The target was the addiction module toxin RelE from Candidatus Staskawiczbacteria, with the sequence: MKILFNKRFDKTFKKMPLKLRIKFYQQIELFQENPTNQQLNNHALSGQYFGYRSIDVSGDVRAIFKETDINTVRFMDIGTHSQLYG

The starting nanobody, numbered sequentially along its chain, was: QVQLQESGGGTVQPGGSLKLSCSAAPESTVFILVMGWFRQAPGQEREFVAGIRLGYGRTYYADSVKGRFTISRDNAMNAVYLQMNSVKAEDTAVYYCAAAEAVSGRRTPEDYDYWGQGTQVTVSS

This is the structural model for those sequences.
Amino acid sequence: MKILFNKRFDKTFKKMPLKLRIKFYQQIELFQENPTNQQLNNHALSGQYFGYRSIDVSGDVRAIFKETDINTVRFMDIGTHSQLYG
Amino acid sequence: QVQLQESGGGTVQPGGSLKLSCSAAPESTVFILVMGWFRQAPGQEREFVAGIRLGYGRTYYADSVKGRFTISRDNAMNAVYLQMNSVKAEDTAVYYCAAAEAVSGRRTPEDYDYWGQGTQVTVSS
């Protein structure tokens, strides 16, 4: 599976504490092995976020992505629930 | 693109120790998930030495170095290290750092996306 990151994700990610960045690397390792791993809580979003999916990173922190084709995903943003949805 | 830079190569006596370092200069759009070491002696194919997954830190070793070499990482520095202990003459080679964006397959050169320029390790008395 090919995983891409948009520029907004990269900007936000660079500013996150090291502990959260390491946790994201761990979640991406699980994602590449099996995107349905229960530890990811990978699920579709609805309403204004229709067409996007979410995985958990740590605590209230989520990473938002979309599927661009059958073997490619693009991570769009990362943040707490309020940072992403509020 | 990822730029890999090795250091720490040199001459070491049989039974001695040497520590190699490799750092990745991160590009903002590229995530490196695996780093590893390969080596190549004159007239030989490039062979796998050790690898590490940067998420959970799972390590992999060639049988020929298992128990003597240890790969480790520094996630803050995007760096990996190869601690070479109990070195033998057969460990003489150019050592290459390698990096991959995906976690599947990790023991062949074709599994890796980026390569360093190499650092010489010579085991001699």

All structures, and all verdicts on whether a change strengthened, weakened or maintained binding, were computed rather than measured.

The first mutant, G55D in CDR2, was computed to be unfavorable. In the starting design, the backbone of the binder's Gly55 formed hydrogen bonds with Gln26 and Glu29 on a target helix. With aspartate there, the nanobody could not be placed reliably on the target. The new side chain may have crowded this close approach, and its negative charge may have been repelled by Glu29.

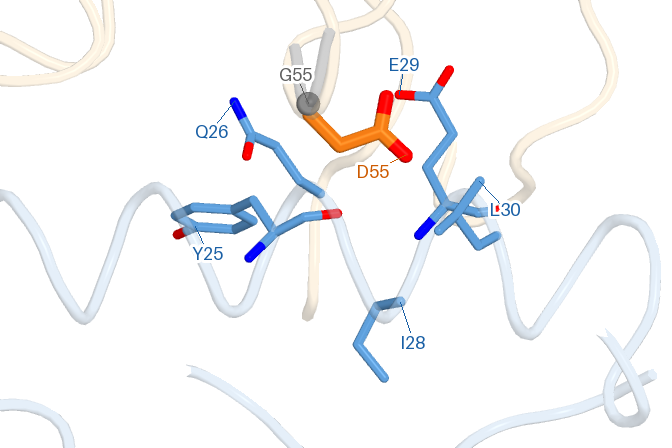
G55D laid onto the starting pose near target Tyr25, Gln26 and Glu29, with the old residue in gray, the new side chain in orange and target residues in blue. These views use one predicted model apiece and draw its polar contacts as dashes; some don't hold up in repeat predictions, and the text doesn't count them.

At the neighboring position, Y56H was also predicted to be unfavorable. The binder's Tyr56 had rested against target Gln26 and Leu30 while its backbone bonded to Glu29, whereas the mutant gave no dependable binding mode. Histidine retains a ring, but one that is smaller and more polar, and probably a poorer partner for the nonpolar leucine.

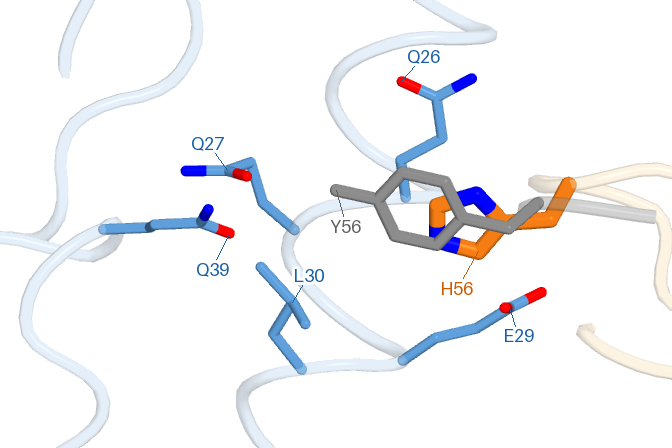
Y56H beside target Gln26, Glu29 and Leu30.

G55A was computed to be unfavorable relative to the starting design. Although it added only a methyl group, the arrangement in which the binder's backbone met target Gln26 and Glu29 gave way to an uncertain pose. Since alanine is uncharged, repulsion could not account for both results at this position. Limited room, or a backbone conformation accessible mainly to glycine, was a likelier common cause.

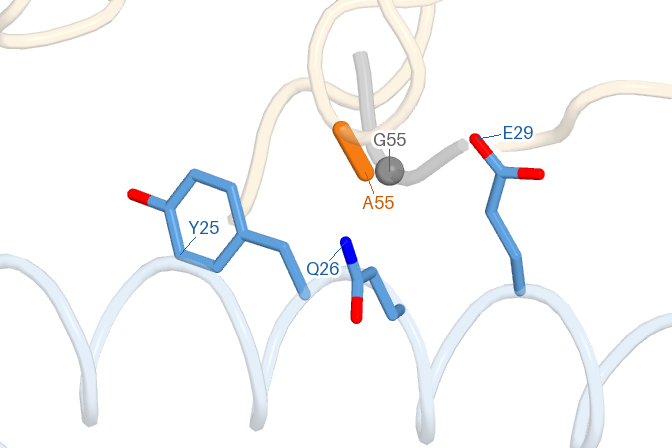
G55A with target Tyr25, Gln26 and Glu29.

The calculation for Y56R returned an unfavorable result. Arginine might in principle have paired with the target's nearby Glu29 or Glu33, but no well-defined complex emerged. Its flexible, charged side chain presumably could not replace the flat surface that tyrosine had presented to target Gln26 and Leu30.

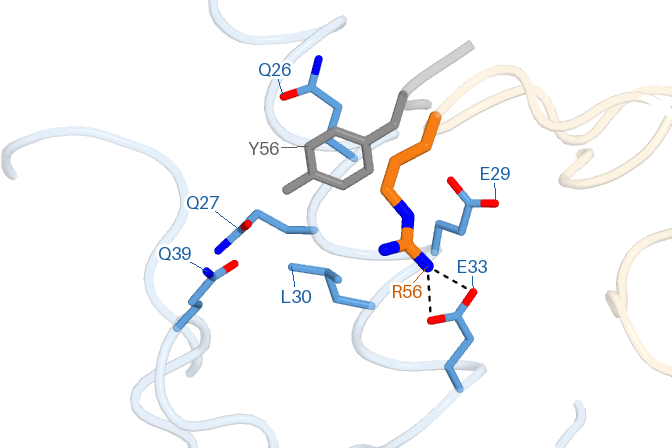
Y56R among target Gln26, Glu29, Leu30 and Glu33.

Y56F was computed to be favorable and became the current lead. The binder's Phe56 retained the packing against target Gln26 and Leu30 and the backbone hydrogen bond to Glu29, and it now lay against Glu29 as well. The two aromatic residues differ only by a hydroxyl group, whose removal may have let the ring settle more closely on the helix without the cost of shielding a polar group from water.

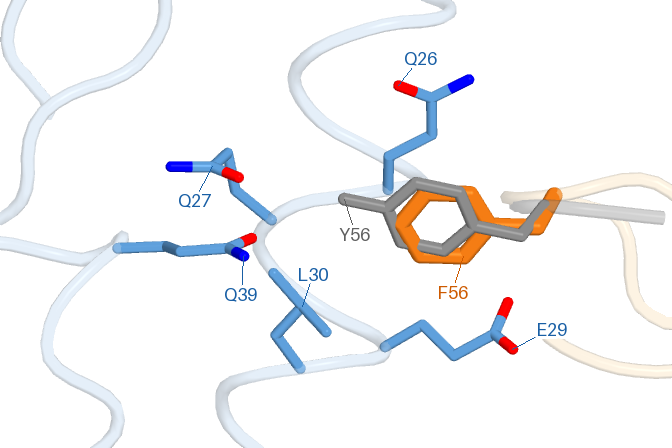
Y56F against target Gln26, Glu29 and Leu30.

Made on this new lead, F56T was predicted to be strongly unfavorable. Phenylalanine had spanned target Gln26, Glu29 and Leu30, while the threonine mutant had no trustworthy placement. A short, branched and partly polar side chain probably could not cover the same stretch of helix.

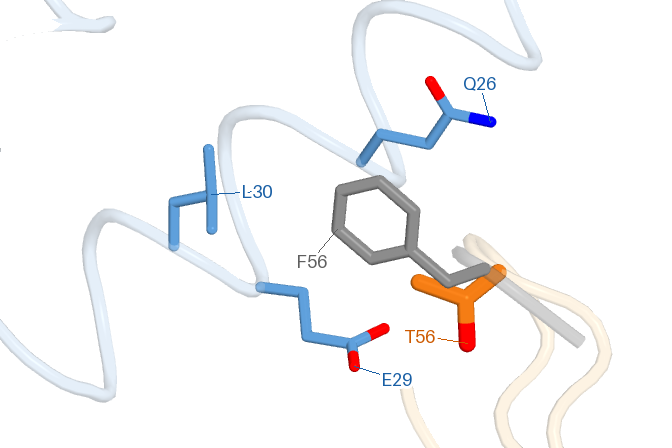
F56T laid onto the earlier design's pose, with target Gln26, Glu29 and Leu30.

F56K, too, was computed to be highly unfavorable, and its position on the target was uncertain. Lysine is long and opposite in charge to target Glu29, yet neither property compensated for the lost ring. Together with the arginine result, this suggested that the site rewarded a broad hydrophobic surface more than a complementary charge.

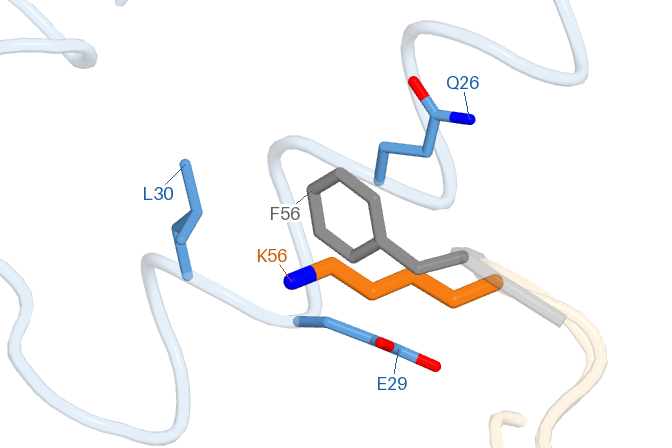
F56K near target Gln26, Glu29 and Leu30.

In CDR3, E101Q was computed to be roughly neutral and was not carried forward. The binder's Glu101 only grazed target Gln32 in the current lead, and Gln101 formed a backbone hydrogen bond to it. Such a bond does not require a particular side chain, and glutamate had made it in the starting design. Its return, along with removal of the negative charge, brought no clear predicted benefit.

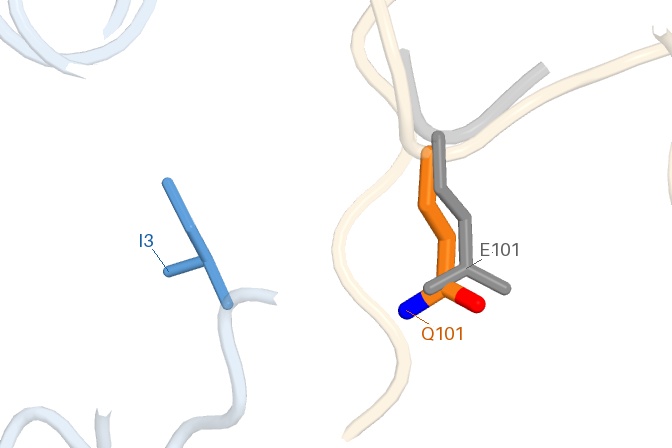
E101Q with target Ile3.

The CDR1 change F31M was predicted to be favorable and joined Y56F in the current lead. The binder's Phe31 had sat within an aromatic cluster formed by target Phe5, Phe13, Phe24 and Tyr25, and Met31 touched the same residues. The contacts alone therefore did not explain the gain. Methionine is hydrophobic but flexible, and its sulfur interacts well with aromatic rings, so it may have fitted the cluster with less strain.

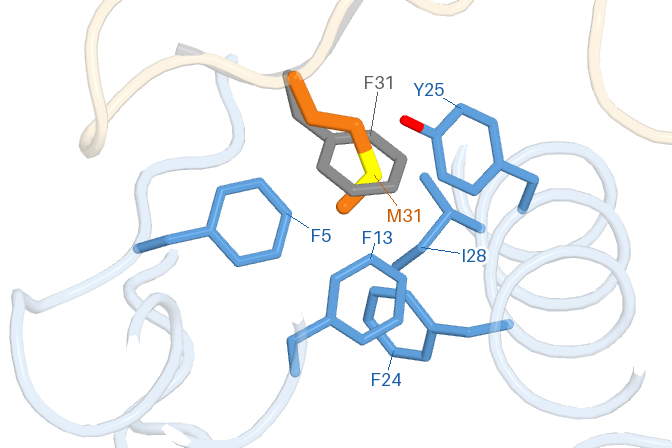
F31M amid target Phe5, Phe13, Phe24 and Tyr25.

T29G, in the same loop, was computed to be favorable and was retained. Gly29 kept the backbone hydrogen bond that threonine had made to target Asp10, and the binder's adjacent Ser28 gained a hydrogen bond to that aspartate. Removing a branched side chain may have given the loop the room or freedom to lie more comfortably against the target.

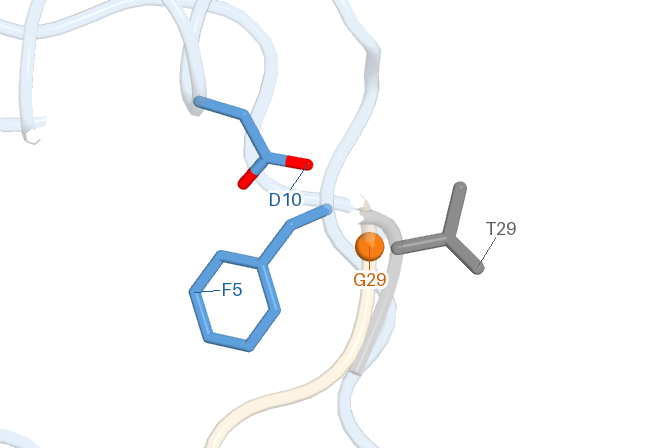
T29G next to target Phe5 and Asp10.

The double mutant G29H+G55T was computed to be very unfavorable. It replaced two binder glycines whose backbones had bonded to the target, Gly29 to Asp10 and Gly55 to Gln26, and no reliable complex was obtained. Added bulk could have obstructed either approach. The earlier results at position 55 made threonine a plausible contributor, but the effects of the two changes could not be separated.

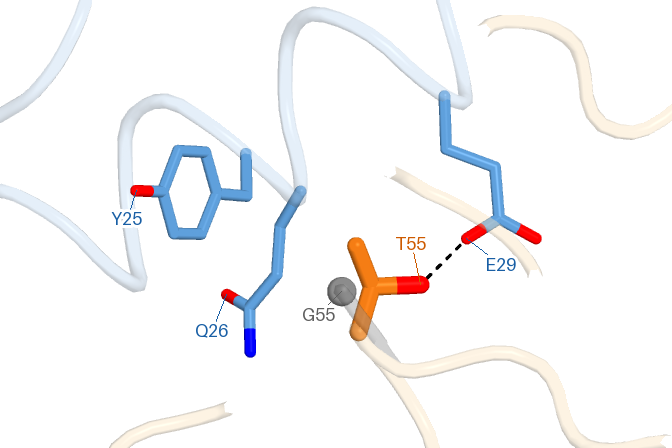
The G55T change of the double mutant, with target Tyr25, Gln26 and Glu29.

E101L+A102K gave a favorable prediction, and both CDR3 changes entered the current lead. Leu101 preserved the backbone hydrogen bond to target Gln32 that Glu101 made in the preceding lead, while Lys102 lay against Gln32, which alanine had scarcely reached. In CDR1, the binder's Gly29 gained a hydrogen bond between its backbone and that of Phe5, on a target strand, and Ser28 lost its bond to target Asp10. The longer reach of lysine, the altered charge or a small shift in pose might each have helped, and neither change could be credited alone.

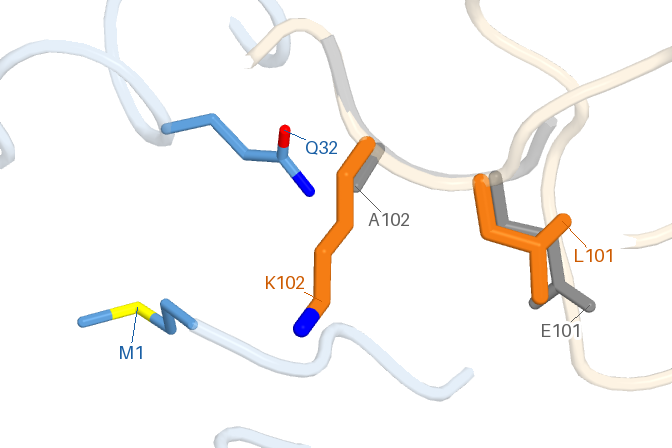
E101L+A102K alongside target Met1 and Gln32.

R106L left predicted binding essentially unchanged and was not kept. Neither arginine nor leucine at this CDR3 position made a persistent contact with the target, which probably explained why so large a difference in chemistry mattered so little.

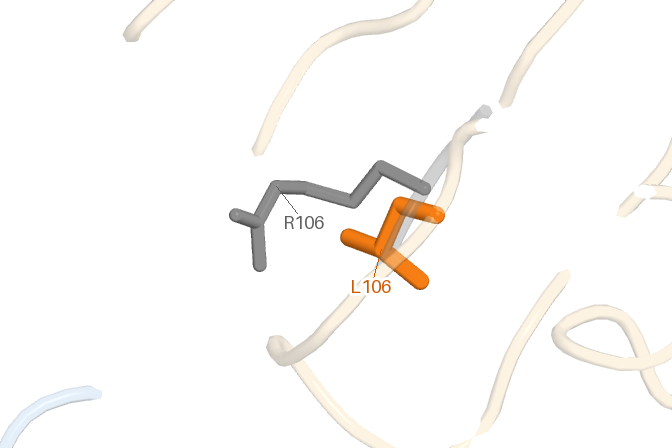
R106L, with no target residue close enough to be drawn.

G29F was computed to be markedly unfavorable. The binder's Gly29 had made backbone hydrogen bonds with target Phe5 and Asp10, whereas Phe29 lost both and leaned on target Asn6 and Lys7 instead. In CDR3, Lys102 also ceased to pack against target Gln32. The bulky ring seemed to have displaced the loop, and its new contacts were apparently a poor exchange for the close backbone approach that glycine allowed.

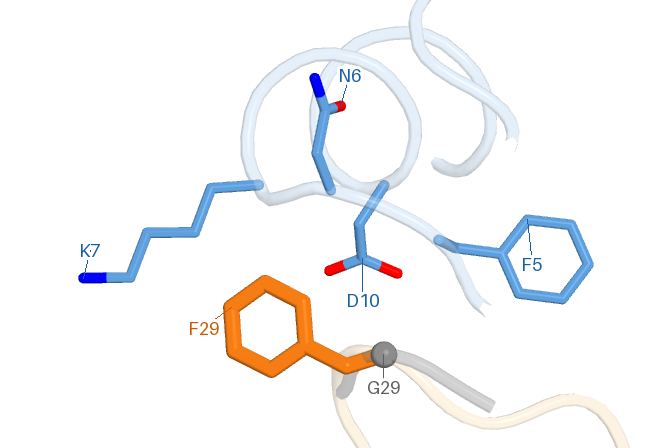
G29F with target Phe5, Asn6, Lys7 and Asp10.

For F56S+S104L, the computed effect was unfavorable. The binder's Ser56 kept the backbone hydrogen bond to target Glu29 and added one through its side chain, and the backbone of Gly55 also bonded to Glu29. However, the ring's packing against target Gln26, Glu29 and Leu30 was gone. In CDR3, Leu104 just brushed target Glu33, where serine had made no lasting contact. Loss of the ring was the likelier cause, given the other mutants at position 56, although neither change was tested alone.

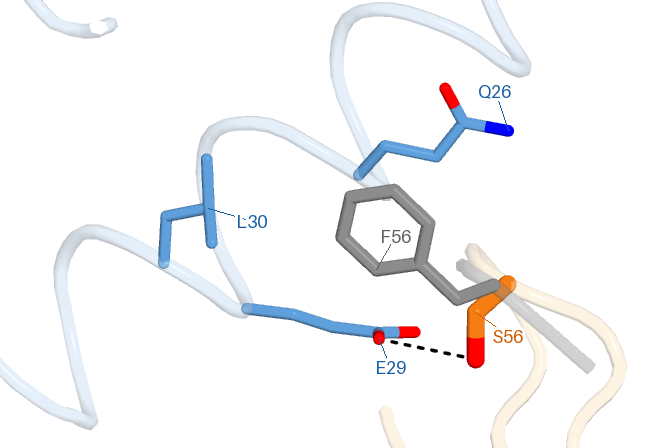
The F56S change of the double mutant, with target Gln26, Glu29 and Leu30.

M31I was predicted to be strongly unfavorable. The binder's Ile31 still met target Phe5, Phe24 and Tyr25 but no longer reached Phe13, and Leu54 in CDR2 lost its contact with target Tyr25. Isoleucine is hydrophobic, but it branches next to the backbone and extends less far than methionine or phenylalanine. The cluster thus appeared to demand reach and a suitable shape as well as nonpolar character.

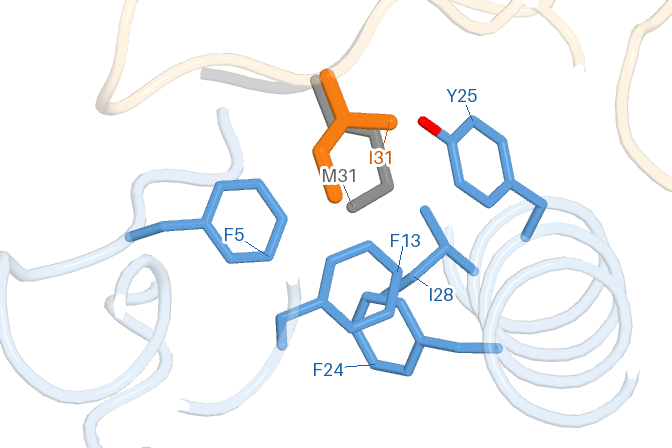
M31I among target Phe5, Phe13, Phe24 and Tyr25.

The best design overall carried T29G+F31M+Y56F+E101L+A102K and was computed to be far more favorable than the starting nanobody, with a confidently predicted interface. Its sequence was: QVQLQESGGGTVQPGGSLKLSCSAAPESGVMILVMGWFRQAPGQEREFVAGIRLGFGRTYYADSVKGRFTISRDNAMNAVYLQMNSVKAEDTAVYYCAAALKVSGRRTPEDYDYWGQGTQVTVSS

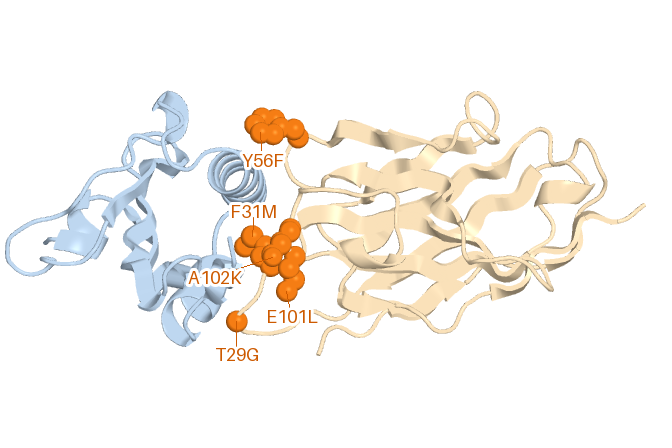
The whole final complex, with the target in pale blue, the binder in pale orange and the side chains that differ from the start as orange spheres.

Taken together, the predictions favored a binder with two hydrophobic anchors, each close to a glycine. In CDR1, position 31 called for a long nonpolar side chain able to reach target Phe5, Phe13, Phe24 and Tyr25, with methionine preferred to phenylalanine and greatly preferred to isoleucine. In CDR2, position 56 called for a nonpolar aromatic ring across target Gln26, Glu29 and Leu30, best supplied by phenylalanine. Glycine was the most favorable residue tried at binder positions 29 and 55, where the backbone itself bonded to the target, at Phe5 and Asp10 and at Gln26 respectively.

Around these anchors, CDR3 engaged target Gln32 through the backbones of Leu101 and Val103 and the packing of Lys102 and Val103, with Leu101 and Lys102 favored as a pair. The binder's Arg53 formed salt bridges with target Glu29 and Glu33, while its Leu33 and Leu54 covered target Ile28 and Tyr25 respectively. These contacts suggested a need for a positive charge at position 53 and nonpolar side chains at 33 and 54, although none of these was varied. The predictions argued against adding side chains at the two glycines, placing a shorter, branched residue at position 31, or trading the ring at position 56 for a polar or charged group, even one that offered additional hydrogen bonds.